Designing a minibinder for a TfoX N-terminal domain

The surface this binder covers is a patch of strands and loops, rich in methionine and phenylalanine, on a TfoX N-terminal domain-containing protein from Actinomycetota. All structures and binding outcomes here are computed, not measured.

Target sequence: MMPKVSEEAIAEYDAVAAGLESAGVVRGSMFGMPCLKTGKKVLAGMFGDAMTFKLPPEPREKALALPGVEAFDPGMGRPMKEWVVIPLTQSAVWPDYAAEALEYVAG

Starting binder, 70 residues: MRISRRLRRLIERFYRAYGRGDEAEMKALAAAISPEEVTLDVVEEVFRELGLNNAIAAAYLKQYVQSQNQ

Predicted structure:
Amino acid sequence: MMPKVSEEAIAEYDAVAAGLESAGVVRGSMFGMPCLKTGKKVLAGMFGDAMTFKLPPEPREKALALPGVEAFDPGMGRPMKEWVVIPLTQSAVWPDYAAEALEYVAG
Amino acid sequence: MRISRRLRRLIERFYRAYGRGDEAEMKALAAAISPEEVTLDVVEEVFRELGLNNAIAAAYLKQYVQSQNQ
């Protein structure tokens, strides 16, 4: 069951998840979209071919300076200020931002 | 905030269909929900009883609903 995601995006997500397994991060799902959790807290998730990450202010500002990265705004009347969307074209940074998100959410 | 009985029932049935892995029912229920009805407050309120306690899950539900209404 799932919104469709490209094989490339799934492979990059899988690599991120595998890299954080020893830190206790487990895979989860939000209505068919794979996500990363520590305990019951979601730190990141796939969103189409992109990933979302919950970040503190400084890593968030650095991420937003990258091409194609945007603040996450699902159009629900309130912005989700701590979340950014990092497109597949920037997937090389996904592992670093997943680690930042883990530190922030676990912390 | 007040949630209509119709919307509450649709979201609850959707969540139960999701828990069963019933993709066809999920799609049918999502098609009956307007994306504009799926707000953070609405989904957080309904999902509190069902164990979903965060705004990110609500955003993902809205995205799912939008994908079924396009």

At the start, the binder's helix 1 meets the target's Phe31, acidic residues on helix 3 pair with the target's Arg78, and helix 4 lies across the strands. Each round mutates the best design so far, called the parent.

Round 1 puts phenylalanine in place of Tyr15 and glutamate in place of Asp41. With these mutations, the binder is predicted to bind far less tightly. In the parent, Tyr15 on helix 1 grazes the target's Phe31, and Asp41 on helix 3 forms a salt bridge with its Arg78. Both swaps are conservative, yet the variant cannot be placed reliably, and neither can be singled out.

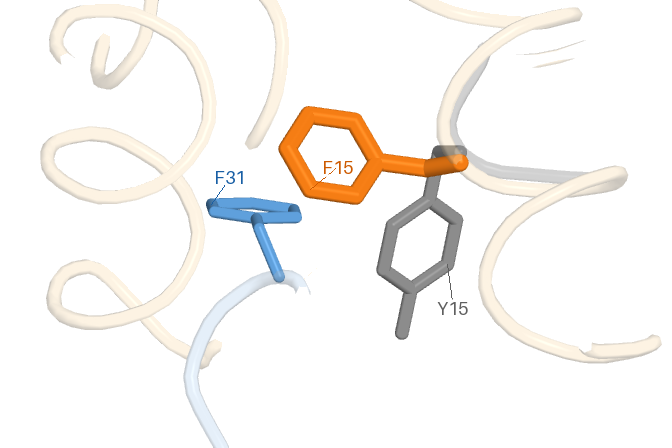
Phenylalanine in place of Tyr15, overlaid on the parent's pose near target Phe31, with the old side chain gray, the new one orange and the target blue. In every panel, a dashed line is a polar contact in that particular model; the description keeps to bonds found in a majority of the models.

Round 2, aspartate in place of Tyr18, seems to help predicted binding. This helix 1 position gives up hydrogen bonding to the target's Ser29, keeps its packing and backbone hydrogen bond with Phe31, and now touches Met30. The binder's Met26 also reaches Phe31, so a shorter side chain may let that loop settle closer. This variant becomes the parent.

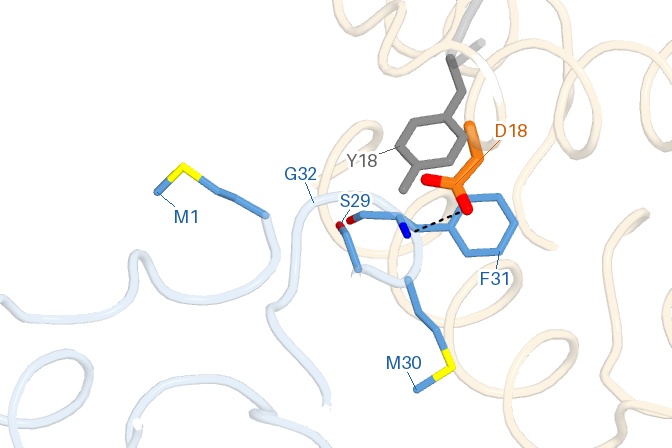
Aspartate in place of Tyr18, with target Ser29, Met30, Phe31 and Gly32.

If you put glutamate in place of Tyr60 and methionine in place of Leu61, as round 3 does, predicted binding drops sharply. On helix 4, Tyr60 sits among the target's Met30, Met33, Phe47 and Phe72, hydrogen bonding to Thr52 and the backbone of Gly45 and Met46. Leu61 rests on the target's Phe31. No dependable pose remains. Burying a charge in such oily surroundings is a likely cause, though the mutations are not separated.

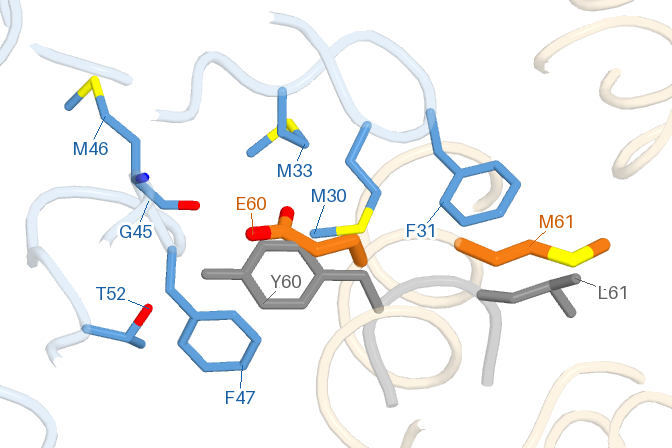
Glutamate in place of Tyr60 and methionine in place of Leu61, with target Met30, Phe31, Met33 and Phe47.

Round 4 brings arginine in place of Asp18 and phenylalanine in place of Gln66. Judged against the parent, the modelled hold is far looser. Asp18 fits against the target's Met30 and Phe31, while Gln66 on helix 4 only brushes its Met1. Long, positive arginine may suit that fit poorly, but the variant has no trustworthy pose to confirm it.

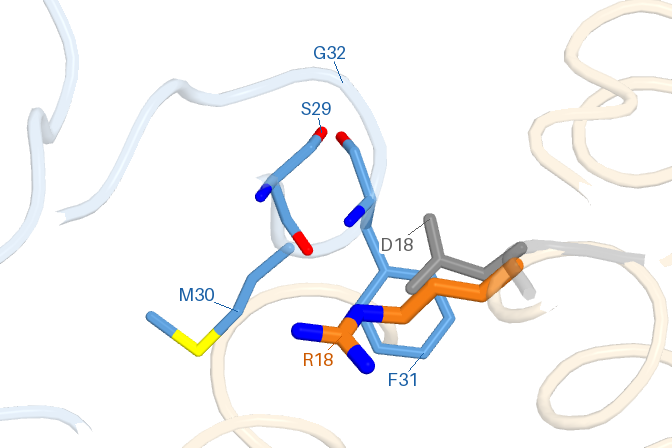
Arginine in place of Asp18, overlaid on the parent's pose beside target Ser29 through Gly32.

With alanine in place of Gln63 in round 5, the binder is predicted to bind about as tightly. This helix 4 position keeps touching the target's Phe47 and adds Met2, suggesting that the glutamine's amide contributes little here. The parent stays.

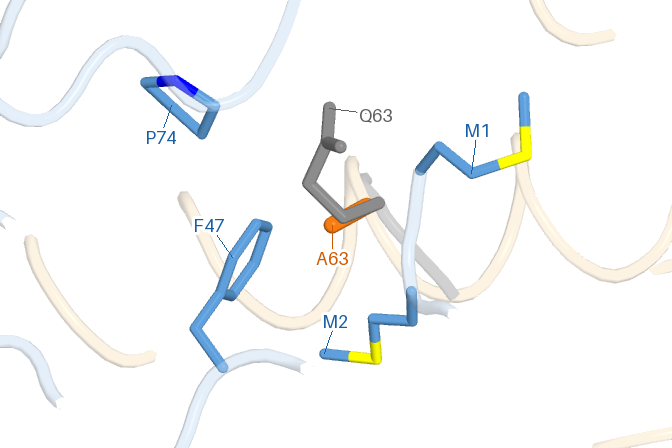
Alanine in place of Gln63, with target Met1, Met2, Phe47 and Pro74.

Round 6, glutamate in place of Gln68, seems to hurt predicted binding. Near the end of helix 4, the glutamine skims the target's Met1, whereas glutamate finds no lasting partner. The binder's Lys62 also loses its hydrogen bond to the target's Pro74 backbone, so the cost of the added charge may be indirect.

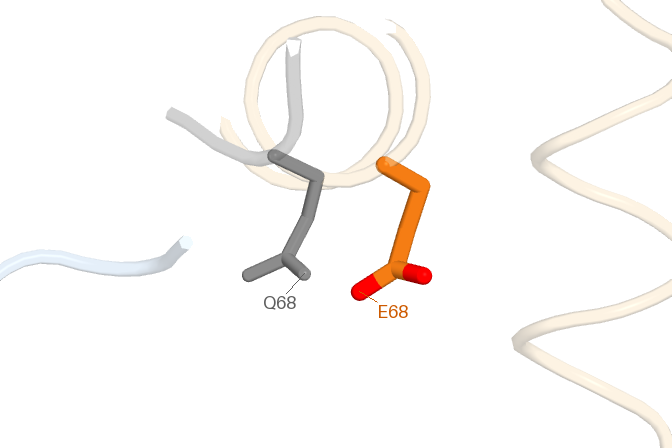
Glutamate in place of Gln68, with no target residue near enough to draw.

If you put phenylalanine in place of Asp18 and tyrosine in place of Glu44, as in round 7, expected binding falls steeply. In the parent, Asp18 hydrogen bonds to the target's Phe31 backbone, and Glu44 on helix 3 pairs with its Arg78. Both acids become bulky rings, and with no convincing pose, the damage cannot be assigned to either.

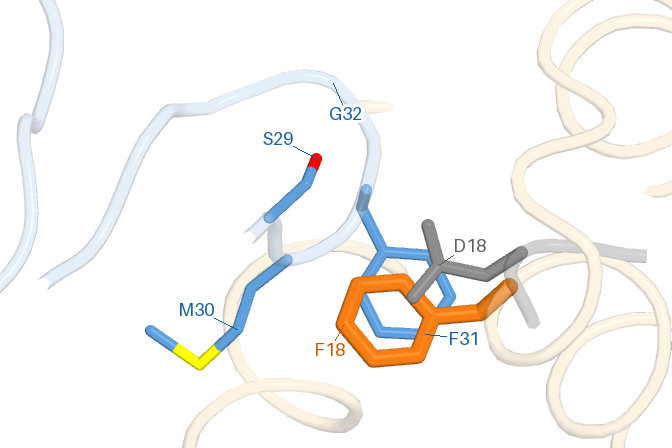
Phenylalanine in place of Asp18, overlaid on the parent's pose beside target Ser29 through Gly32.

Round 8 tries leucine in place of Ile56 and valine in place of Lys62, both on helix 4. Against the parent, the predicted hold is firmer. Leucine keeps the target's Met30, Phe72 and Trp83 but leaves Met80, which the binder's Ala59 picks up. Valine gives up lysine's hydrogen bond to the target's Pro74 and just grazes Met76. The helix may sit better on this nonpolar surface, though neither mutation can claim the credit alone. Both carry forward.

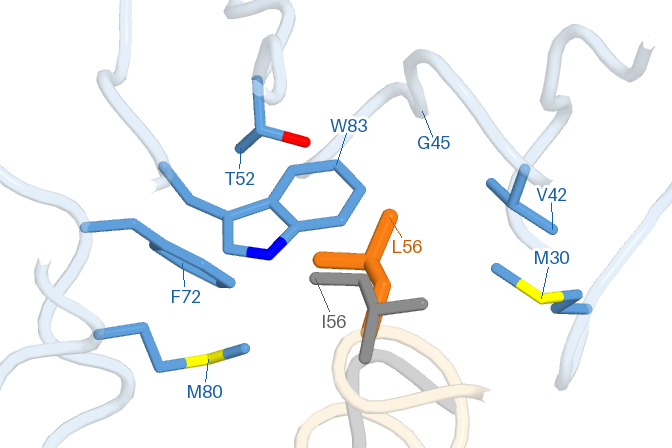
Leucine in place of Ile56, with target Met30, Val42, Phe72, Met80 and Trp83.

With phenylalanine in place of Tyr60 in round 9, the modelled binder binds far less tightly. The ring touches the same target residues as before, but without the hydroxyl it cannot hydrogen bond to the target's Met46 backbone. That points to a polar anchor within the greasy patch, one that packing alone does not replace.

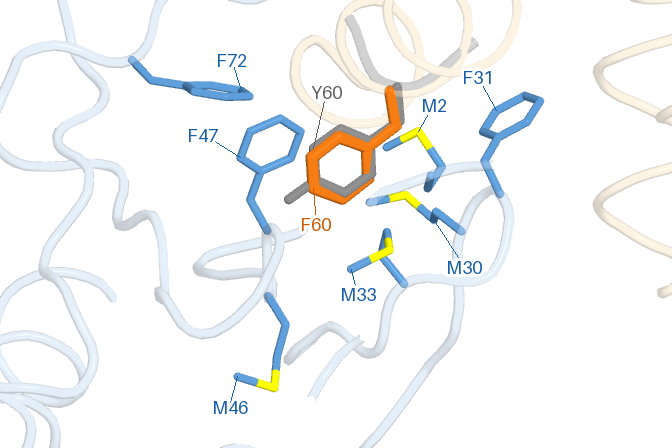
Phenylalanine in place of Tyr60, with target Met30, Met33, Met46, Phe47 and Phe72.

Round 10, tyrosine in place of Asp18 with valine in place of Glu44, seems to hurt predicted binding badly. It reverses round 2 beside the target's Met30 and Phe31 and removes a salt bridge to Arg78. No reliable pose emerges, so contacts cannot explain the size of the loss.

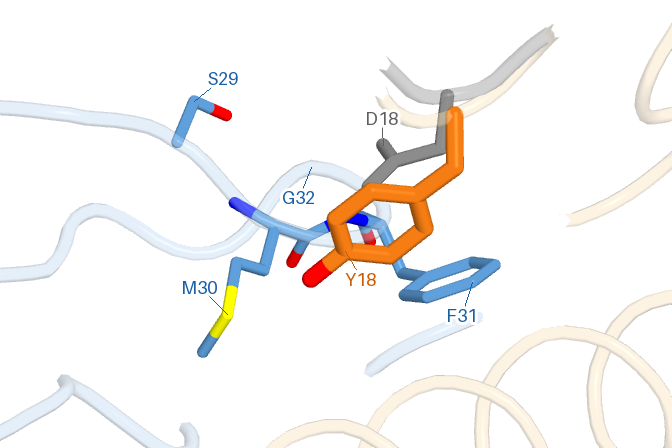
Tyrosine in place of Asp18, overlaid on the parent's pose beside target Ser29 through Gly32.

If you put valine in place of Asn54 and leucine in place of Ala57, as in round 11, computed binding goes down. Asn54, in the loop before helix 4, lightly touches the target's Met30 and Val42, while valine makes no consistent contact. On helix 4, Leu57 keeps alanine's contact with the target's Met30 and adds Phe31, but that extra reach is evidently not enough.

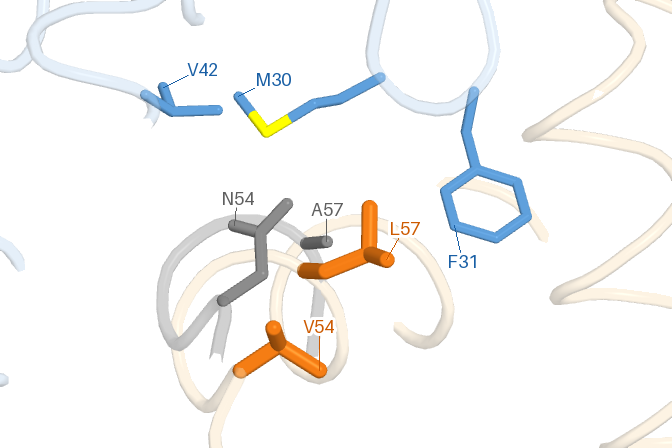
Leucine in place of Ala57 and valine in place of Asn54, with target Met30, Phe31 and Val42.

Round 12 puts isoleucine in place of Tyr15, and the predicted hold is looser than the parent's. Both side chains merely brush the target's Phe31, so the contacts do not explain it. The tyrosine may help support the binder's own fold.

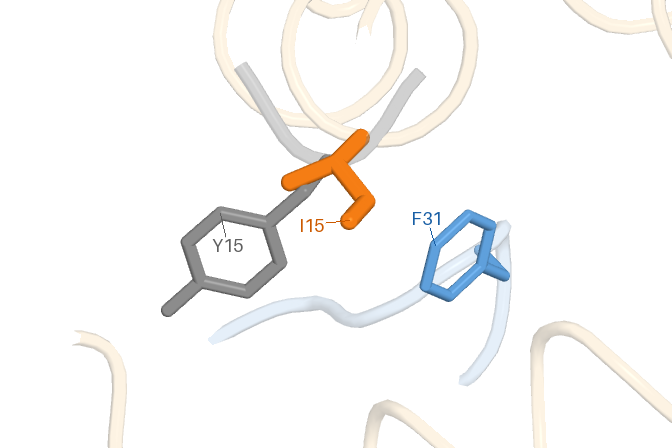
Isoleucine in place of Tyr15, with target Phe31.

With only valine in place of Asn54, in round 13, the binder is expected to bind far less tightly. The light touch on the target's Met30 and Val42 disappears again, and the binder's Ser67 loses its hydrogen bonding to the target's Met1. Asparagine can adopt backbone shapes that valine resists, so it may set up the turn into helix 4. By comparison, Leu57 appears to soften the damage in round 11.

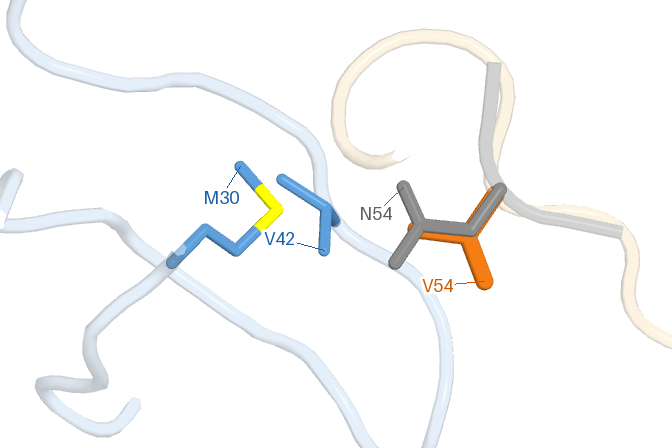
Valine in place of Asn54, with target Met30 and Val42.

Round 14, tyrosine in place of Glu44, seems neutral for predicted binding. The salt bridge to the target's Arg78 gives way to a faint contact with Met80, so this bridge looks dispensable. That shifts suspicion toward binder position 18 in rounds 7 and 10, although the former has a different parent and the latter uses valine at 44. The parent is unchanged.

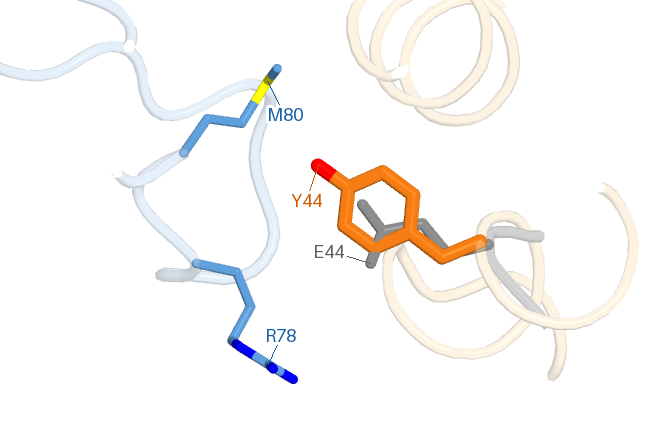
Tyrosine in place of Glu44, with target Arg78 and Met80.

If you put alanine in place of Gln63 in the current parent, as round 15 does, predicted binding goes up. Alanine keeps the target's Met2 and Phe47 and releases Pro74, while the binder's Tyr60 regains a hydrogen bond to the target's Gly45 backbone, lost in round 8. The same mutation is neutral in round 5, when that bond is still present, so its value seems to depend on the changes at binder positions 56 and 62. This is the new parent.

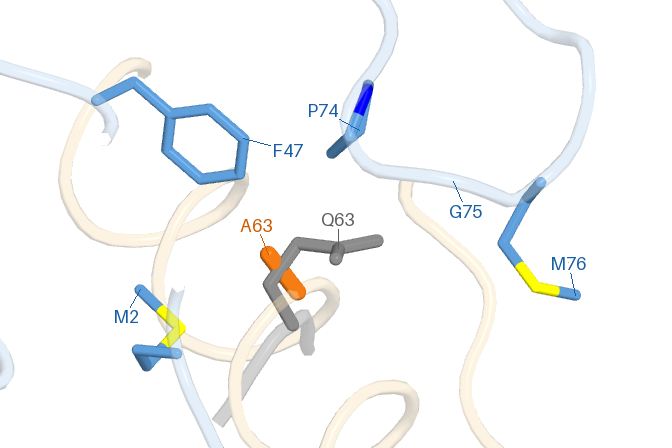
Alanine in place of Gln63, with target Met2, Phe47, Pro74 and Met76.

Round 16 tries phenylalanine in place of Leu61. Judged against the parent, the computed hold is much looser. Either residue rests on the target's Phe31, but the binder's Asp18, Asp41 and Tyr64 lose contact with the target's Met30, Arg78 and Phe31, respectively. The larger ring plausibly pushes the interface out of alignment.

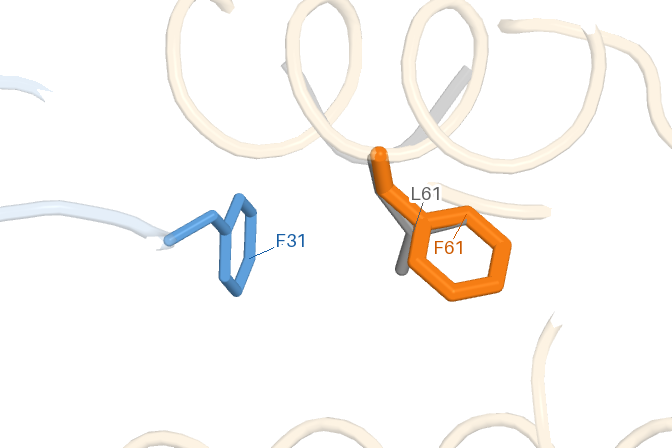
Phenylalanine in place of Leu61, with target Phe31.

With leucine in place of Phe14 in round 17, the binder is predicted to bind more tightly. This helix 1 position still presses on the target's Phe31. Elsewhere, the binder's Leu56 gains the target's Val42, while Ser67 loses a hydrogen bond to the target's Met1 backbone. A smaller nonpolar neighbor may give Phe31 more room to settle. The mutation is kept.

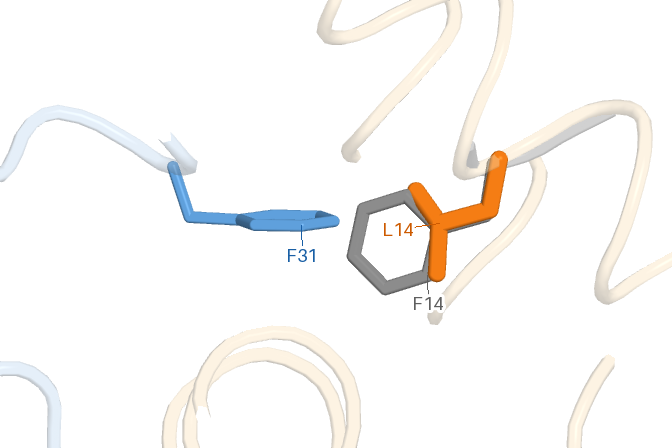
Leucine in place of Phe14, with target Phe31.

That variant is the best overall, predicted to bind far better than the start. It carries Leu14, Asp18, Leu56, Val62 and Ala63.

Final binder: MRISRRLRRLIERLYRADGRGDEAEMKALAAAISPEEVTLDVVEEVFRELGLNNALAAAYLVAYVQSQNQ

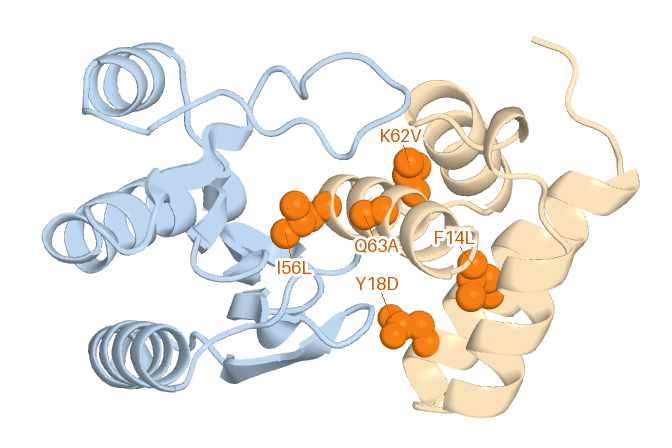
The final complex, with the target pale blue, the binder pale orange and side chains that differ from the start as orange spheres.

The predictions favor a largely nonpolar helix 4 anchored by Tyr60, its ring among the target's methionines and phenylalanines and its hydroxyl reaching the backbone of Gly45 and Met46. Around that anchor, they favor leucine at binder position 56 together with valine at 62 and, in that setting, alanine at 63.

The target's Phe31 appears to want neighbors of modest size: leucines at binder positions 14 and 61, and a short aspartate at 18 that hydrogen bonds to its backbone. Near the target's Arg78, the binder's Asp41 is probably worth keeping, though it is never changed alone, while Glu44 tolerates tyrosine.

The predictions argue against removing the hydroxyl at binder position 60, enlarging 61 to a ring or placing a bulky residue at 18. They also favor keeping the binder's Tyr15, Asn54 and Gln68, which hardly touch the target yet lose predicted binding with every replacement tried.